Side-chain swaps in a minibinder against a putative pterin-4-alpha-carbinolamine dehydratase

The starting design is an 88-residue minibinder that lays its third strand alongside a strand of its target, a putative pterin-4-alpha-carbinolamine dehydratase from Photobacterium, and rests its second helix against a target helix.

Target sequence: MTSLDKLKCEACHSGSPKLSDDVLAEYMEALPEWQVINPNGVNRITRTFKFSNYKQAWEFSNKVSQLAEEEFHHPTLVLEWGKVTVTWWTHDIKGIHLNDVICAKNTEKLFLS

Starting design: VSNLDNLPPSQRLALRLFRERAEALGVTIEAYREGEPDRARLIVRVSFSMGFELIVILPPEDLESEAELRELAESVGRMRARAKRRSQ

Binder Glu53, Ile55 and Ile57 form backbone hydrogen bonds with target Pro75, Leu77 and Leu79, while binder Leu72 lies against target Tyr54 and Trp58. All structures and binding effects here are a prediction model's plausible guesses, and none is measured.

Each step makes one or more swaps in the baseline, the best binder so far.

1. Q: What follows from swapping isoleucine 55 to leucine? A: Computed binding holds about level, and the baseline stays. Either residue pairs with the backbone of target Leu77 and Leu79 and touches target Val78, so this strand position seems to accept both hydrophobic shapes.

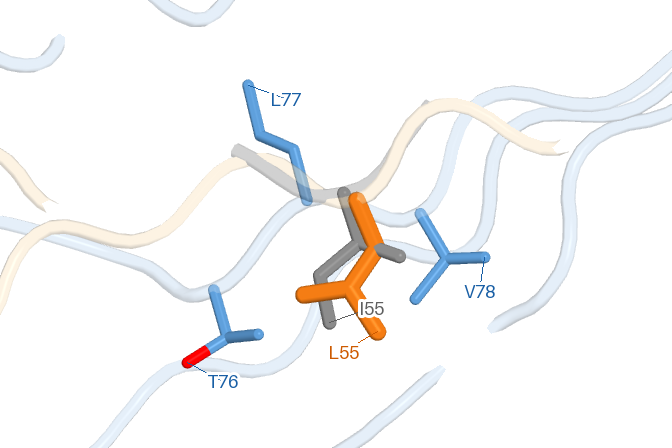
Isoleucine 55 to leucine, with the old side chain gray, the new one orange, and target Thr76, Leu77 and Val78 blue. Here and below, any dashes link polar atoms that lie close in one sampled model; the text follows the consensus of the predictions, so the two can differ.

2. Q: How does isoleucine 43 to valine, in the second strand, fare? A: Computed binding goes up, making this the baseline. Neither residue has a lasting contact with the target. Binder Leu58 now meets target Tyr54, so the smaller side chain may act indirectly.

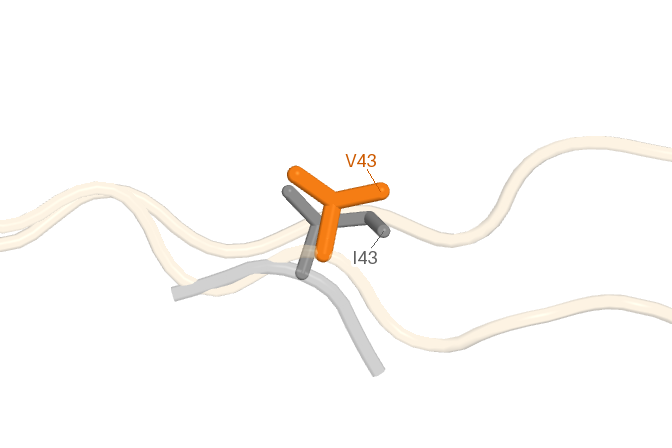
Isoleucine 43 to valine, with no target residue near enough to draw.

3. Q: What does methionine 79 to arginine do in the second helix? A: The score scarcely moves, and methionine stays. It lies along target Ser61, Asn62 and Ser65, whereas arginine only grazes target Glu69. The contacts do not explain why that loss is tolerated.

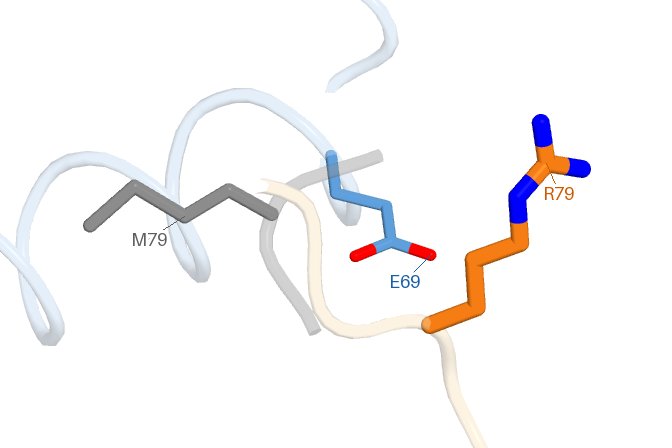
Methionine 79 to arginine near target Glu69, with the old binder overlaid on the new pose.

4. Q: What comes of phenylalanine 18 to leucine with glutamate 64 to leucine? A: The pair is superior by the score and is carried forward. Position 18, in the first helix, engages the target in neither form. Loop residue Leu64 still leans on target Tyr54 but lacks glutamate's hydrogen bond to target Trp81. Binder Glu53 gains contact with target Thr76, and binder Arg82 a backbone hydrogen bond with target Glu69. Leucine may suit the aromatic patch, though neither swap is tested alone.

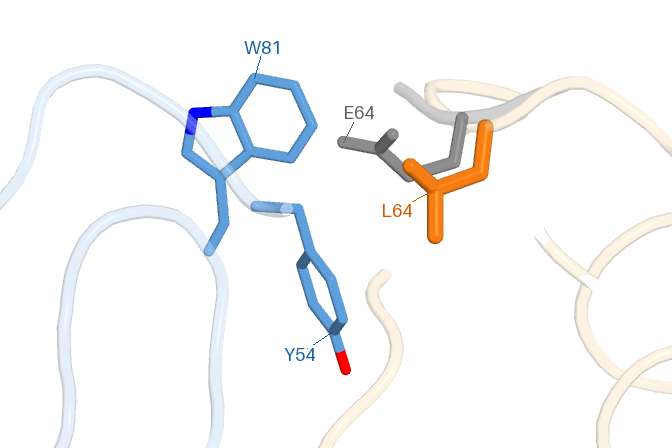
Glutamate 64 to leucine beside target Tyr54 and Trp81.

5. Q: Does leucine 69 to isoleucine matter? A: Computed binding is essentially unchanged, so the baseline stands. Neither form of this helix residue holds on to the target. Target Glu69 gains contact with binder Arg80 and loses its backbone hydrogen bond with binder Arg82.

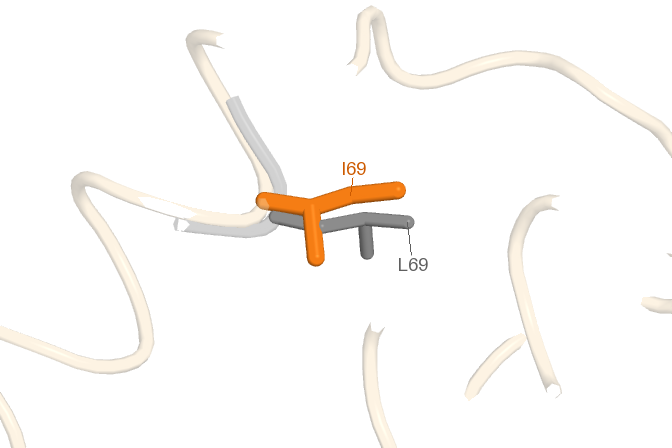
Leucine 69 to isoleucine, with no target residue in drawing range.

6. Q: What is the effect of valine 56 to phenylalanine, in the third strand? A: Computed binding goes down, and valine stays. Valine only brushes target Tyr54 and Leu79, while the ring presses against Leu79. However, binder Ile57, Ser75 and Arg82 lose hydrogen bonds with target Tyr54, Asn62 and Glu69 respectively, suggesting that the bulk disturbs the wider fit.

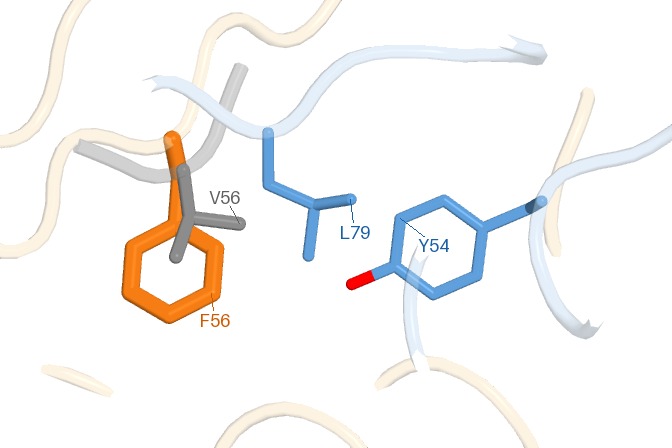
Valine 56 to phenylalanine beside target Tyr54 and Leu79.

7. Q: How do the loop swaps glutamate 36 to aspartate, leucine 63 to proline and leucine 64 to methionine fare? A: They are inferior by the score and are dropped. Position 36 remains off the interface, and positions 63 and 64 still touch target Trp81 and Tyr54 respectively. Those contacts offer no explanation, but binder Arg82 loses its salt bridge and hydrogen bond with target Glu69.

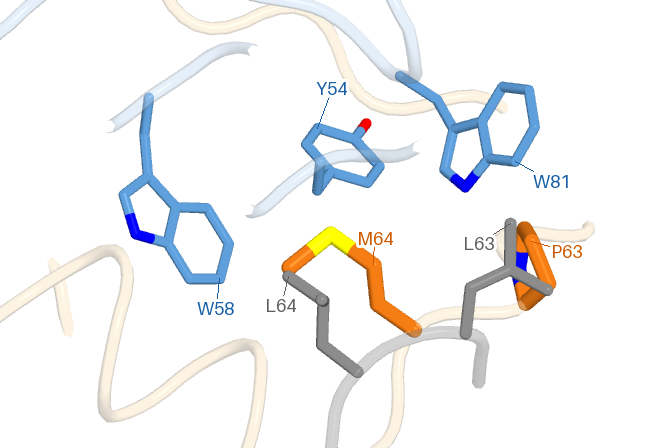
Leucine 64 to methionine and leucine 63 to proline, with target Tyr54, Trp58 and Trp81.

8. Q: What about arginine 41 to histidine, leucine 58 to tyrosine and alanine 81 to glycine? A: Computed binding goes down sharply, leaving the baseline in place. In the strands, the shorter His41 loses the salt bridge to target Glu80, and Tyr58 only skims target Tyr54, where leucine sat snugly. Gly81 gives up contact with target His74 and may loosen its own helix. Any of these could contribute.

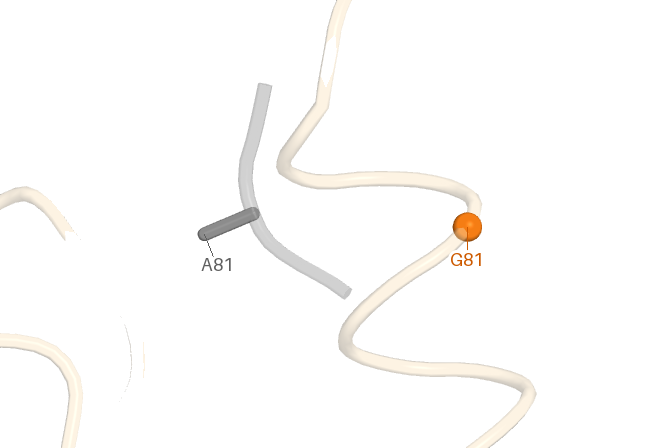
Alanine 81 to glycine, with the old binder overlaid on the new pose and no target residue near enough to draw.

9. Q: Where do isoleucine 57 to methionine, glutamate 71 to phenylalanine and arginine 82 to tyrosine lead? A: The result is far inferior by the score and is discarded. Met57 keeps isoleucine's contacts. On the helix, Phe71 touches target Asn62 as well as Trp58, and Tyr82 leaves target Glu69 for target Phe72, His73 and His74. The binder shifts and its Glu53 loses backbone pairing with target Pro75, so the new aromatic contacts may come at the strand's expense.

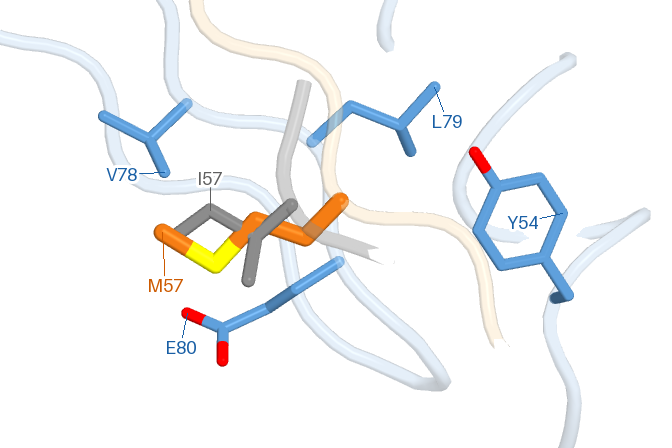
Isoleucine 57 to methionine among target Tyr54, Val78, Leu79 and Glu80.

10. Q: What happens with threonine 28 to serine, methionine 50 to asparagine and arginine 80 to tryptophan? A: Computed binding goes up, and all three enter the baseline. Loop residue Asn50 settles against target His74 with a backbone hydrogen bond, where the baseline's methionine made only glancing contact. Ser28, in another loop, stays off the interface, and Trp80 gives up arginine's faint contacts. Binder Arg82 trades its backbone hydrogen bond with target Glu69 for hydrogen bonds to target Asn62 and Ser65. Asn50 is a plausible contributor, but its effect is not isolated.

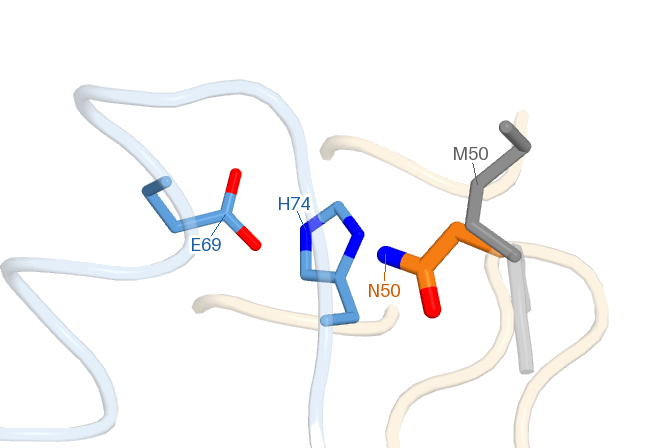
Methionine 50 to asparagine near target Glu69 and His74.

11. Q: How does leucine 58 to arginine with serine 75 to aspartate compare? A: By the score it is much inferior, and neither swap is kept. Arg58 loses leucine's light touch on target Tyr54, and Asp75 hydrogen-bonds to target Trp58 instead of Asn62. Binder Leu63 and Leu64 both leave target Trp81. New charges beside this aromatic surface may be poorly accommodated.

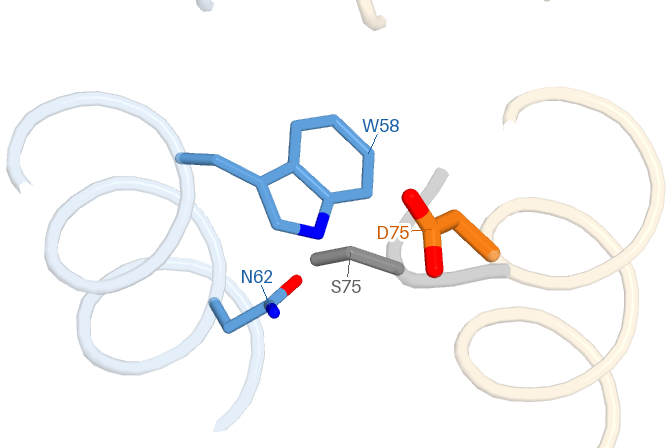
Serine 75 to aspartate beside target Trp58 and Asn62.

12. Q: What results from arginine 41 to lysine with phenylalanine 52 to tyrosine? A: Computed binding goes down, so the baseline holds. Lys41 preserves the salt bridge to target Glu80. Strand residue Tyr52 gains a hydrogen bond to target Ser65 but leaves target Leu77, and binder Asn50 loses its bond to target His74. The hydroxyl may draw the ring out of its hydrophobic seat, though lysine could share the blame.

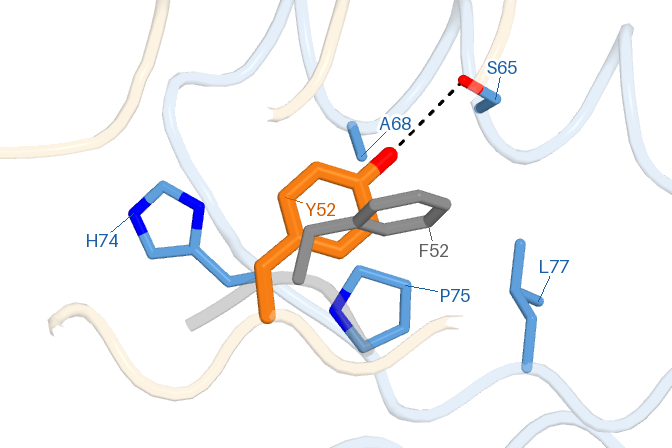
Phenylalanine 52 to tyrosine among target Ser65, His74, Pro75 and Leu77.

13. Q: What do asparagine 6 to aspartate, leucine 58 to glutamate and leucine 63 to glutamate bring? A: Computed binding goes down steeply, and the set is dropped. Position 6 stays clear of the target, Glu58 grazes target Tyr54 as leucine did, and Glu63 adds a hydrogen bond to target Trp81. Further along, binder Asn50 leaves target His74 and binder Glu53 unpairs from target Pro75, losses that may outweigh the gains.

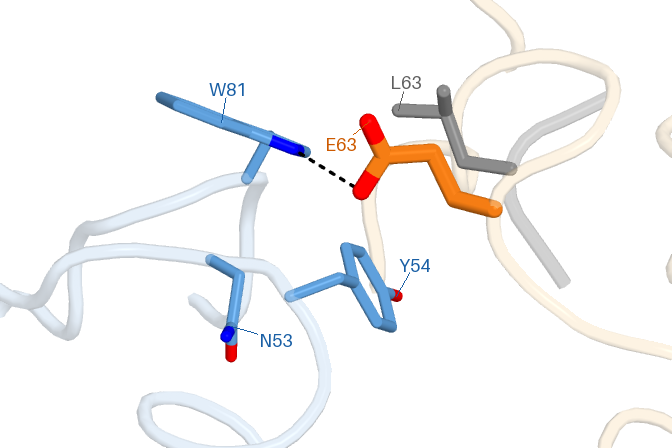
Leucine 63 to glutamate near target Asn53, Tyr54 and Trp81, with the old binder overlaid on the new pose.

14. Q: How do glutamate 68 to histidine and arginine 86 to aspartate, both in the second helix, turn out? A: They roughly tie with the baseline, which stays. Position 68 skims target Trp58 either way. Asp86 loses the salt bridge to target Glu69 but hydrogen-bonds to target His74, perhaps in compensation.

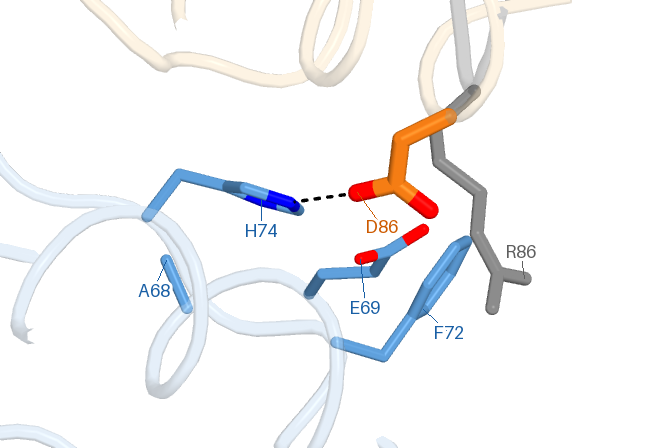
Arginine 86 to aspartate near target Glu69, Phe72 and His74.

15. Q: What follows glutamate 53 to threonine, leucine 72 to alanine and alanine 83 to arginine? A: This design is inferior by a wide margin in the score and is set aside. Thr53 keeps the backbone pairing but loses a hydrogen bond to target Thr76. Ala72 hardly reaches target Tyr54 and leaves target Trp58, probably uncovering hydrophobic surface. Any benefit from Arg83's new salt bridge to target Glu69 is apparently outweighed.

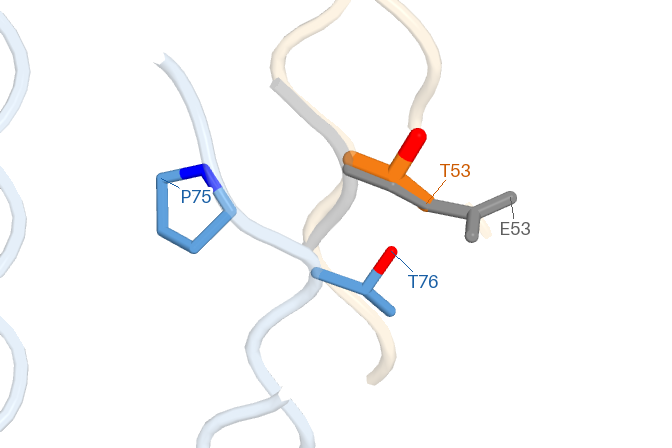
Glutamate 53 to threonine beside target Pro75 and Thr76.

16. Q: What about isoleucine 57 to valine with glutamate 68 to threonine? A: Computed binding is much the same, and the baseline remains. Val57 loses contact with target Val78 but keeps its backbone hydrogen bonds, which may matter more. Thr68 sits more closely against target Trp58 than glutamate did.

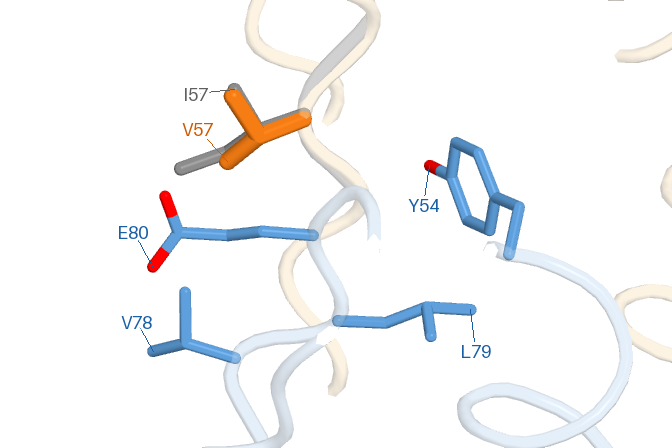
Isoleucine 57 to valine among target Tyr54, Val78, Leu79 and Glu80.

17. Q: What does glutamate 71 to glutamine do? A: The score stays about even, and glutamate is retained. Glutamine still rests on target Trp58 but cannot form the salt bridge with target Lys55, suggesting that this charge pair adds little.

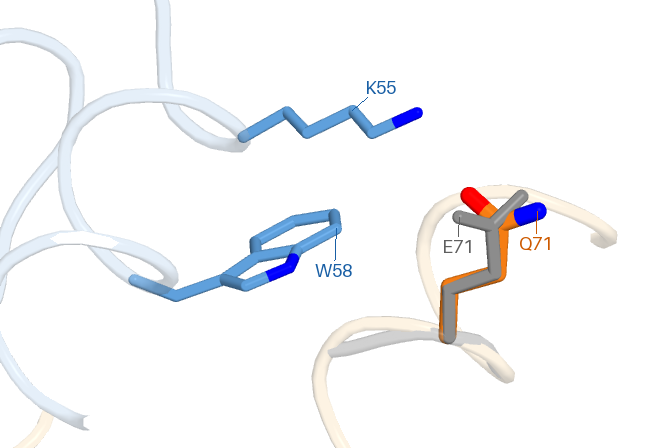
Glutamate 71 to glutamine beside target Lys55 and Trp58.

18. Q: How do phenylalanine 52 to tyrosine, leucine 54 to valine and alanine 83 to valine fare? A: Computed binding goes down a long way, and none is kept. Tyr52 holds target His74 but loses target Pro75 and Leu77, while the shorter Val54 scarcely reaches that leucine. Val83 adds only a faint touch on target His74. Binder Glu53 also unpairs from target Pro75, so thinner hydrophobic cover may loosen the strand.

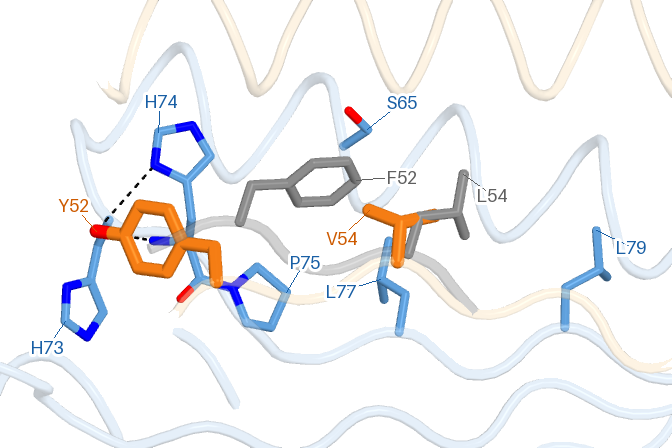
Phenylalanine 52 to tyrosine and leucine 54 to valine, near target His74, Pro75, Leu77 and Leu79.

The best design is the baseline from step 10, which also carries the swaps of steps 2 and 4. It is far superior to the start by the score, and its interface is predicted with confidence.

Final design: VSNLDNLPPSQRLALRLLRERAEALGVSIEAYREGEPDRARLVVRVSFSNGFELIVILPPEDLLSEAELRELAESVGRMWARAKRRSQ

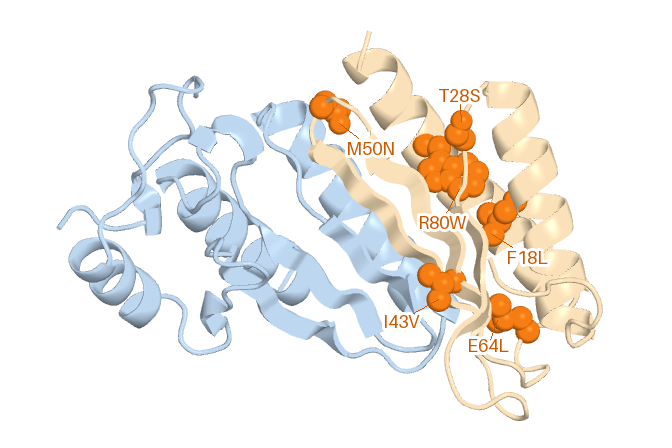
The final complex, with the target pale blue, the binder pale orange and side chains that differ from the start as orange spheres.

The predictions favor a binder strand whose positions 53, 55 and 57 pair with the target backbone from Pro75 to Leu79. Similar aliphatic side chains are tolerated at 55 and 57, while binder Phe52 and Leu54 cover target Leu77. Flanking this strand, the favored design places Asn50 against target His74 and a long positive side chain at 41 against target Glu80.

The target's aromatic patch of Tyr54, Trp58 and Trp81 appears to suit leucines at binder positions 63, 64 and 72. Binder Ser75 and Arg82 supply polar partners for target Asn62 and Ser65, whereas the salt bridges from binder positions 71 and 86 look dispensable.

The predictions disfavor phenylalanine at binder position 56. On the less certain evidence of combined swaps, they also disfavor tyrosine at 52 or 82, tyrosine or a charge at 58, proline or glutamate at 63, aspartate at 75, and shorter side chains at 41, 54 or 72. Several inferior designs gain new contacts, so preserving the strand pairing and its hydrophobic cover appears to come first.